Client: The target is a MerR HTH family regulatory protein from Gemmiger formicilis, possibly just one domain of it, and the binder is a nanobody.

Target sequence: MPEDMKKLFQITEAARACSLSRSTLLRLEEKGLLTPAYTAPDSGRRYYDNHNVARIIQIEKLKAMGLC

Starting nanobody: QVQLVESGGGLVQAGASLRLSCAASGSISSDNIRDMGWYRQAPGKQRELVAAINAGYGSTNYADSVKGRFTISRDRAKNMVYLQMNSLKPEDTAVYYCNFVFDLGGDLYLSWGQGTQVTVSS

Structure prediction before any mutation:
Amino acid sequence: MPEDMKKLFQITEAARACSLSRSTLLRLEEKGLLTPAYTAPDSGRRYYDNHNVARIIQIEKLKAMGLC
Amino acid sequence: QVQLVESGGGLVQAGASLRLSCAASGSISSDNIRDMGWYRQAPGKQRELVAAINAGYGSTNYADSVKGRFTISRDRAKNMVYLQMNSLKPEDTAVYYCNFVFDLGGDLYLSWGQGTQVTVSS
């Protein structure tokens, strides 16, 4: 694969990877804490890359430590 | 291998227009391009969607802040995407990034350009 290409994951795959629900990811987006790597213009379906997954994990670690 | 090159950025006065272009080059078929888009990032802010377009049907999606002022278009044969930016405002100042989404063997892949600076002075 070219080094600049990143594989994309659907919302269910990203949620499963982070042990979160789909609605939790959507709420993070509404709060401006998460921006999906790609949103399909015809369907509005959200896709996530590895940077998104790392960001979600970071947010969840902060919540687990009581940092609201 | 795919490389995206943006062009058309610059410094302009409020009310002016700019047209951004982005070309995909490398060993990729235009048949594998699913979607193209423009995102922007201002200092201290997260990258945000500006506009996206489906390569086939041409369906578009725009951020509310740019509707009526910006128009995304593409040239499927040349693997190019464009952003016509009219009535520019200082708040449009940002680095603009293009992206392409590819469908390769049923998986989706995303590639980003290096970015082009757009600065709108009052």

Where do they meet?

Consultant: The site joins the target's Met5 to Leu8 strand with a patch around Tyr38, Pro41, Asp42 and Tyr47. The binder's CDR3 pairs with the strand, while CDR1 and CDR2 face the patch. Numbering is sequential along each chain, with no antibody scheme. Every structure and binding effect here is computed, not measured.

Client: With A52H and L110F, would the binder hold the target more firmly?

Consultant: No, the predicted hold is about the same, so the starting design remains the incumbent, our best so far. In CDR2, His52 keeps alanine's contact with target Pro41 and adds Asp42. In CDR3, Phe110 retains the backbone hydrogen bond to target Lys6 and still touches Leu8, but leans on Lys6 in place of Ala37. Both positions seem to have room for a ring.

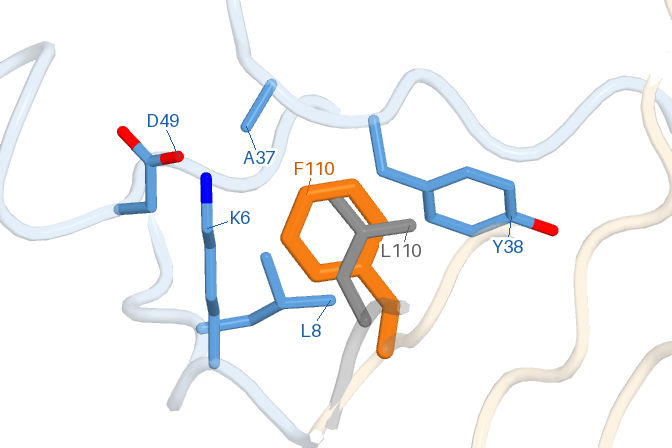
L110F beside target Lys6, Leu8 and Ala37, with the old side chain gray, the new one orange and target residues blue. Here and below, any dashes link polar atoms that lie close in one sampled model; the text follows the consensus of the predictions, so the two can differ.

Client: Gain, loss or no change from R34K, Y109A and L110A?

Consultant: Essentially no predicted change. In CDR1, Arg34 only grazes the target, whereas Lys34 hydrogen-bonds to its Tyr38 and forms a salt bridge with its Asp42. The CDR3 alanines give up packing against target Lys6, Lys7 and Ala37, though Ala109 reaches Met1 and Ala110 keeps its backbone bond. Gains and losses may cancel.

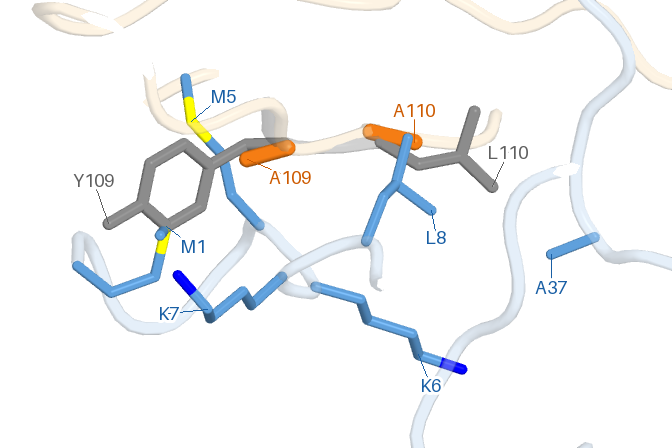
Y109A and L110A with target Met1, Met5, Lys6, Lys7, Leu8 and Ala37.

Client: Is binding gained or reduced with L108G, L110F and S111T?

Consultant: Sharply reduced, in the prediction. The incumbent's Leu108 makes a backbone hydrogen bond with target Leu8 and rests against both Leu8 and Tyr47, while its Ser111 hardly reaches the target. This candidate cannot be placed reliably, so its contacts are unknown. Glycine plausibly removes hydrophobic cover and loosens the CDR3 strand, but its effect isn't isolated.

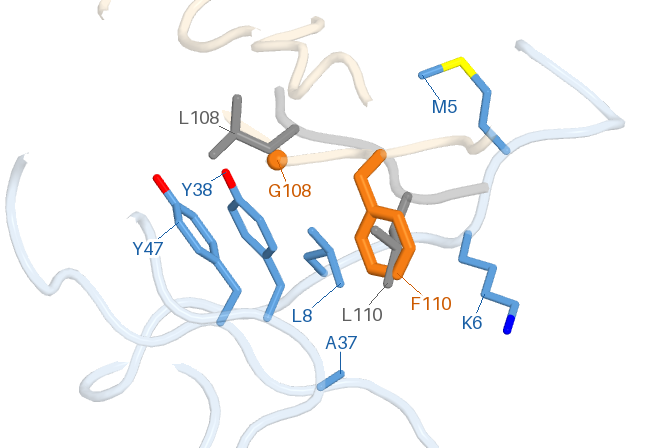
L108G and L110F near target Lys6, Leu8, Tyr38 and Tyr47.

Client: Does S59T undermine what the incumbent already does well?

Consultant: No, it is predicted to keep pace. This CDR2 position touches target Asp42 as either serine or threonine, so the extra methyl seems to matter little. A salt bridge also appears between binder Arg34 and target Asp42, without evident benefit.

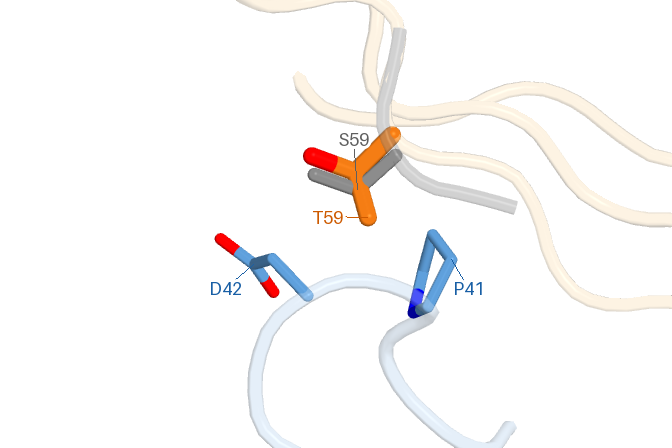
S59T beside target Pro41 and Asp42.

Client: Would L104D and Y109R give a firmer hold?

Consultant: No, a weaker one is expected. In the incumbent's CDR3, Leu104 lies against target Met5, and Tyr109 spans the target's Met5, Lys6 and Lys7. The candidate has no trustworthy bound arrangement. My inference is that charged groups are poor replacements for surfaces covering methionine and the nonpolar stems of lysines.

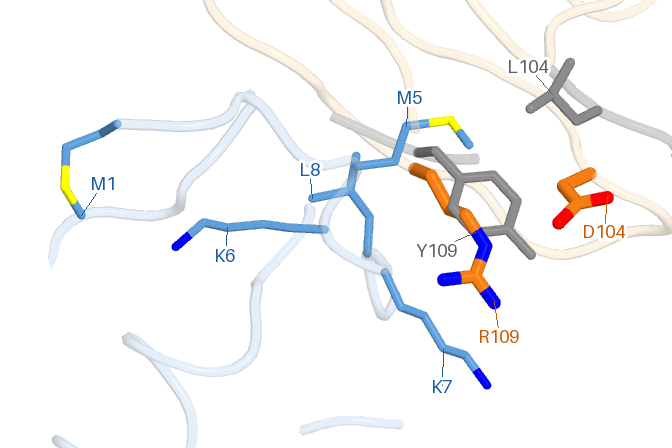
L104D and Y109R with target Met5, Lys6 and Lys7.

Client: Do S59N and S111L bring a gain, a loss or no change?

Consultant: No real change in modelled binding. Binder Asn59 meets target Asp42 as serine does. At the end of CDR3, Leu111 turns serine's faint contact with target Asp4 and Met5 into steady packing, perhaps too near the rim to help.

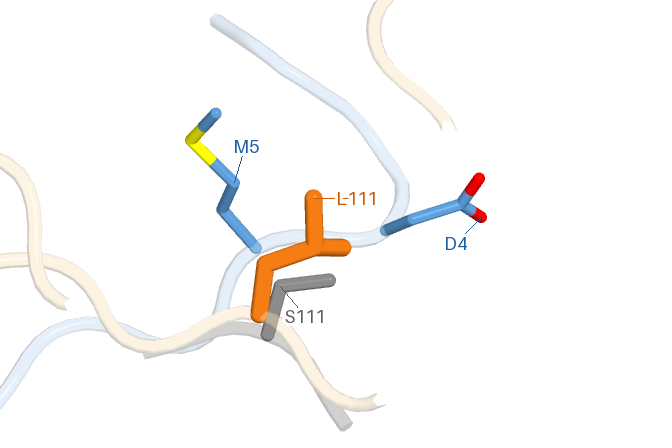
S111L next to target Asp4 and Met5.

Client: Is binding gained or reduced with F102V?

Consultant: Neither, by prediction, so the starting design still stands. Val102 in CDR3 contacts target Met5 as phenylalanine does, suggesting that a smaller hydrophobic group suffices.

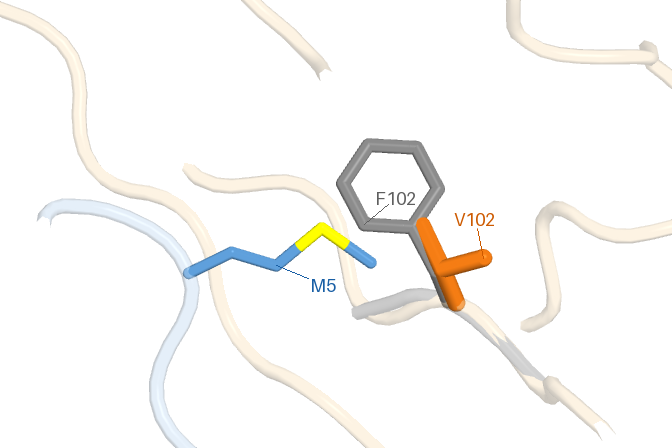
F102V beside target Met5.

Client: Do D103R and L108W undermine the incumbent?

Consultant: No, they improve its predicted binding, and this candidate becomes the incumbent. Trp108 preserves leucine's backbone bond and packing at target Leu8 and Tyr47, and its broad ring also reaches Gln10. The binder shifts, bringing its Arg34 against target Arg45 and into hydrogen bonds with Gln10 and Tyr47. Binder position 103 has no lasting contact before or after. Tryptophan offers the more visible explanation, but the two mutations aren't separated.

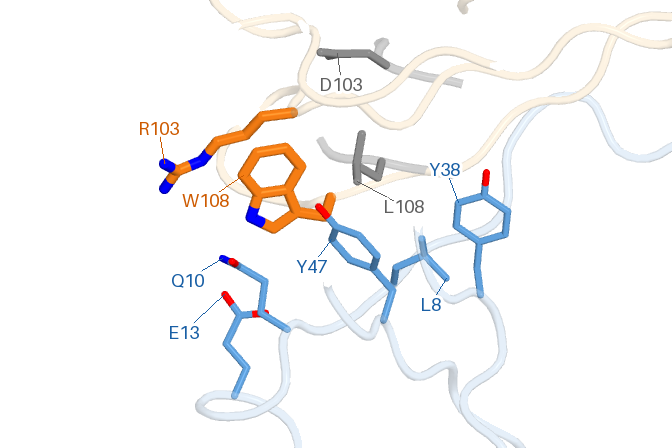
D103R and L108W with target Leu8, Gln10 and Tyr47.

Client: Would adding R34N, A52I and I53V tighten the grip?

Consultant: No, the computed grip is far weaker. Asn34 loses arginine's contacts with target Gln10, Arg45 and Tyr47, probably for lack of reach. In CDR2, Ile52 keeps target Pro41 but trades Asp42 for Tyr38, and Val53 loses a marginal touch on Asp42. The missing hydrogen bonds may matter, though the CDR2 mutations could share the blame.

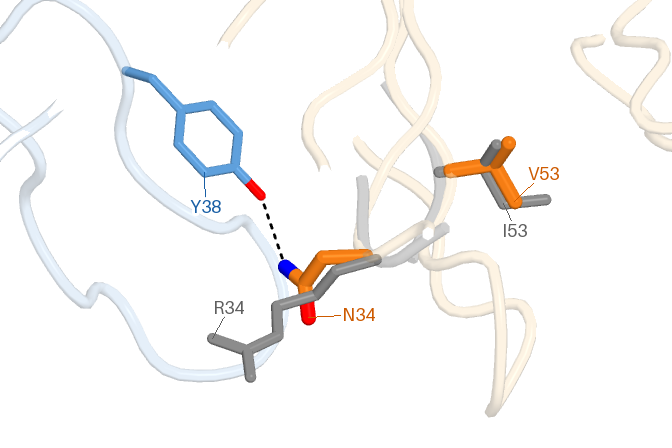
R34N and I53V near target Tyr38, with the old binder laid onto the new pose.

Client: Gain, loss or no change from D107G and L110V?

Consultant: A predicted loss. Gly107 in CDR3 gives up aspartate's salt bridge to target Lys7. Val110 keeps the backbone bond and the contact with target Leu8, but falls short of Tyr38, which leucine now touches. Binder Arg34 also loses its hydrogen bonds. Since an earlier candidate tolerates Ala110, size alone is an unlikely explanation, and the losses may add up.

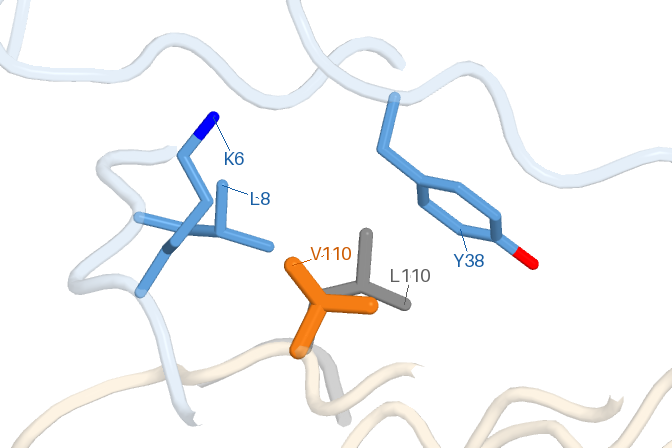
L110V with target Lys6, Leu8 and Tyr38.

Client: Is binding gained or reduced with D35Y?

Consultant: Gained, according to the prediction, and Tyr35 joins the incumbent. In CDR1, Asp35 hydrogen-bonds to target Tyr47 and touches Ala40, but sits close to the negative Asp42. Tyrosine instead nestles against the target's Tyr38, Ala40 and Tyr47. This lone mutation earns the credit, probably by replacing charge repulsion with aromatic packing, even as binder Arg34 lets go of target Gln10 and Arg45.

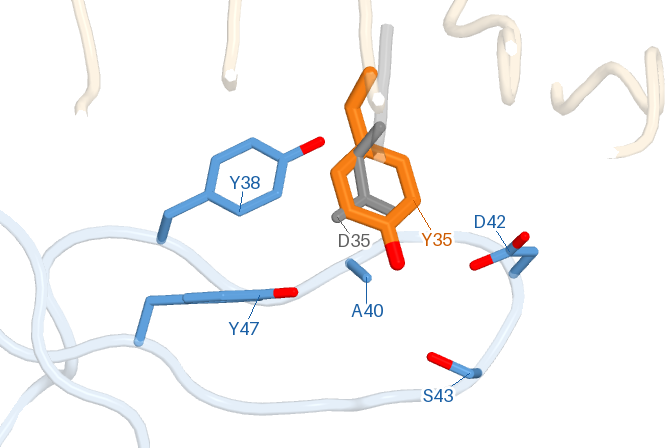
D35Y among target Tyr38, Ala40, Asp42 and Tyr47.

Client: Do D107G, W108L and Y109W undermine that?

Consultant: No, they are predicted to build on it, and all three carry forward. Gly107 forfeits the salt bridge to target Lys7, and Leu108 loses target Gln10 while keeping Leu8 and Tyr47. Trp109 covers the same target stretch as tyrosine, Met5 to Lys7. Meanwhile, binder Tyr35 gains contact with target Pro41 and a hydrogen bond to Asp42. The binder may settle better as a whole, but no single mutation can claim the gain.

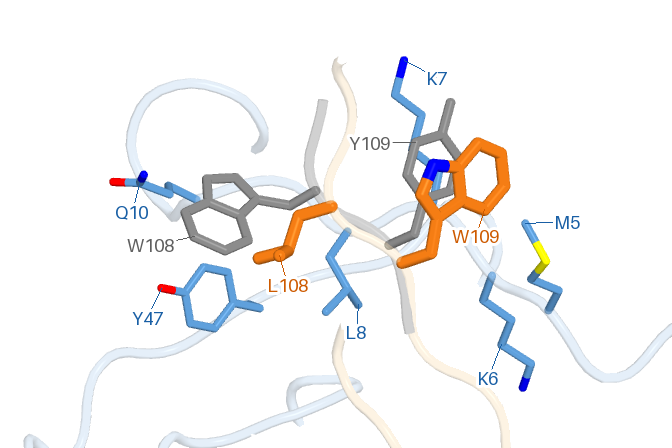
W108L and Y109W along target Met5 to Leu8, with Gln10 and Tyr47.

Client: With N61F, would the binder hold on more firmly?

Consultant: No, about as firmly in the prediction, so the incumbent stays. Phe61 in CDR2 keeps asparagine's contact with target Pro41 and adds Asp42. A nonpolar ring presumably has little to offer a carboxylate.

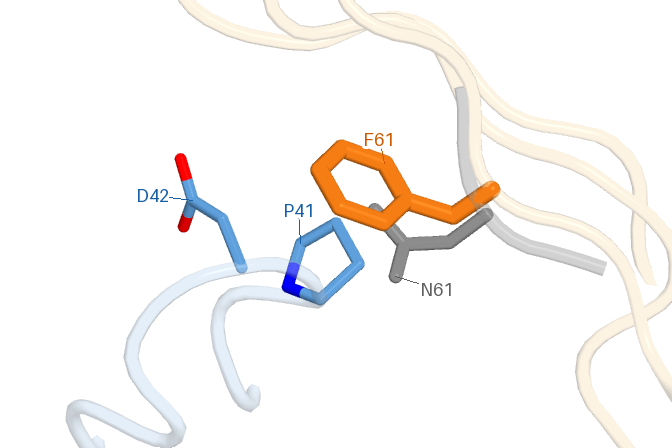
N61F beside target Pro41 and Asp42.

Client: Is W109Y a gain, a loss or no change?

Consultant: No appreciable change is computed, and Trp109 stays. Tyrosine still lies against target Met5 and Lys7, though no longer Lys6. Either ring appears to serve, which argues against tryptophan alone driving the earlier three-mutation gain.

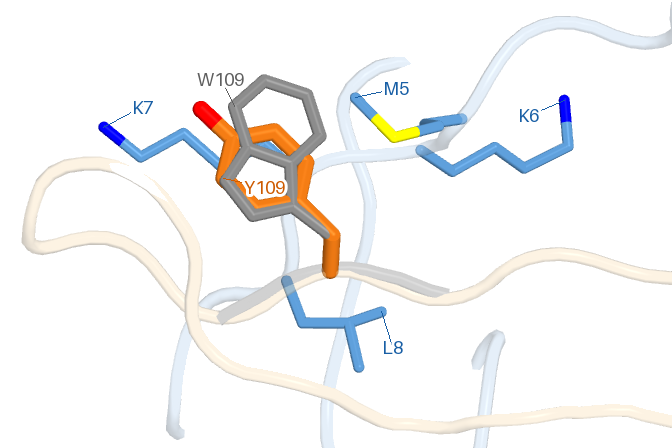
W109Y with target Met5, Lys6, Lys7 and Leu8.

Client: Does F102L increase binding or reduce it?

Consultant: Neither; predicted binding is about level, and Phe102 stays. Leucine only brushes target Met5, where phenylalanine makes steady contact, and binder Val101 slips off target Leu8. As with valine, losing this ring seems to cost little.

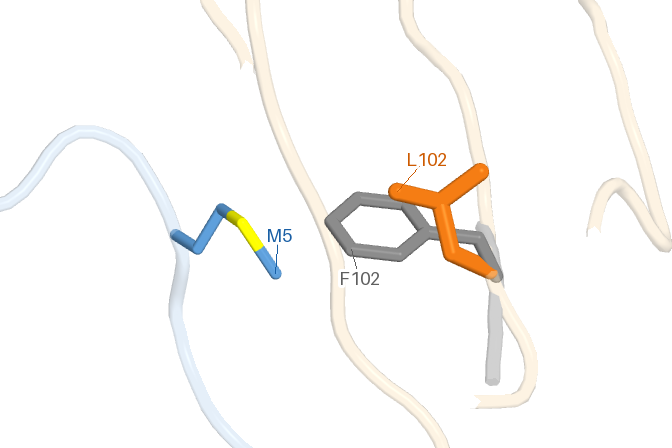
F102L next to target Met5.

Client: Do N61L, L104T and L110P undermine what the incumbent does well?

Consultant: Yes, predicted binding suffers badly. In the incumbent, Asn61 touches target Pro41, Leu104 skims target Met5, and Leu110 bonds to the backbone of target Lys6 while covering Leu8 and Tyr38. The candidate's placement is too uncertain to read contacts from. Proline lacks an amide hydrogen and fits strands poorly, so broken pairing is my suspicion, although the other mutations may contribute.

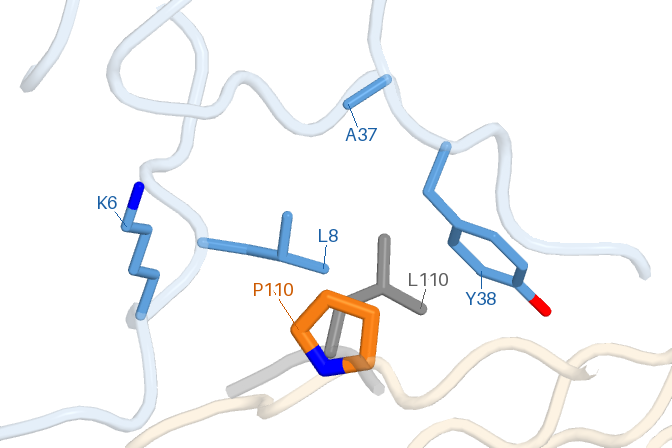
L110P near target Lys6, Leu8, Ala37 and Tyr38.

Client: Which design is best overall?

Consultant: The one carrying D35Y, D103R, D107G and Y109W, with position 108 back to leucine. Its predicted binding is far better than the starting design's, and its interface is modelled with confidence.

Final sequence: QVQLVESGGGLVQAGASLRLSCAASGSISSDNIRYMGWYRQAPGKQRELVAAINAGYGSTNYADSVKGRFTISRDRAKNMVYLQMNSLKPEDTAVYYCNFVFRLGGGLWLSWGQGTQVTVSS

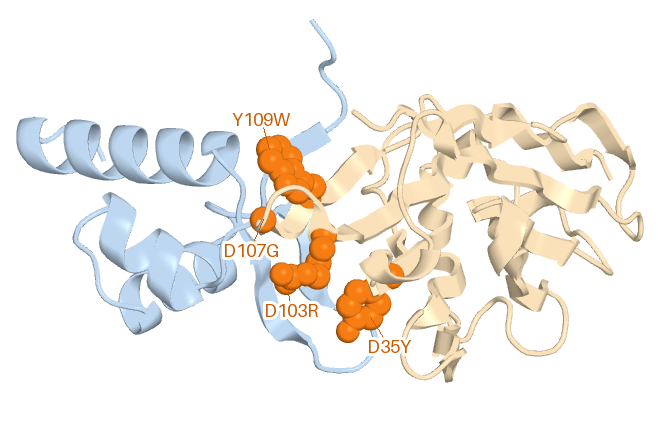
The final complex, with the target pale blue, the binder pale orange and side chains that differ from the start as orange spheres.

Client: So what does this target want from a binder?

Consultant: The predictions favor a CDR3 strand whose positions 108 and 110 pair with the backbone of target Leu8 and Lys6. Leucine suits both, and tryptophan also fits at 108, while binder Val101 adds cover over target Leu8 and Tyr38. Either tyrosine or tryptophan at 109 can lie over target Met5 and Lys7, and 102 accepts smaller hydrophobic residues. The clearest single preference is tyrosine at binder position 35, against target Tyr38 and the loop bearing Asp42. Extra bulk at binder positions 59, 61 and 111 brings no evident return.

They disfavor an acid at 35. More tentatively, because these mutations come in groups, they argue against glycine at 108, proline at 110, charges at 104 and 109 over target Met5, and shortening binder Arg34 while altering CDR2. The salt bridge to target Lys7 is missing from both a weaker and a stronger predicted binder, so judge such a contact together with its surroundings.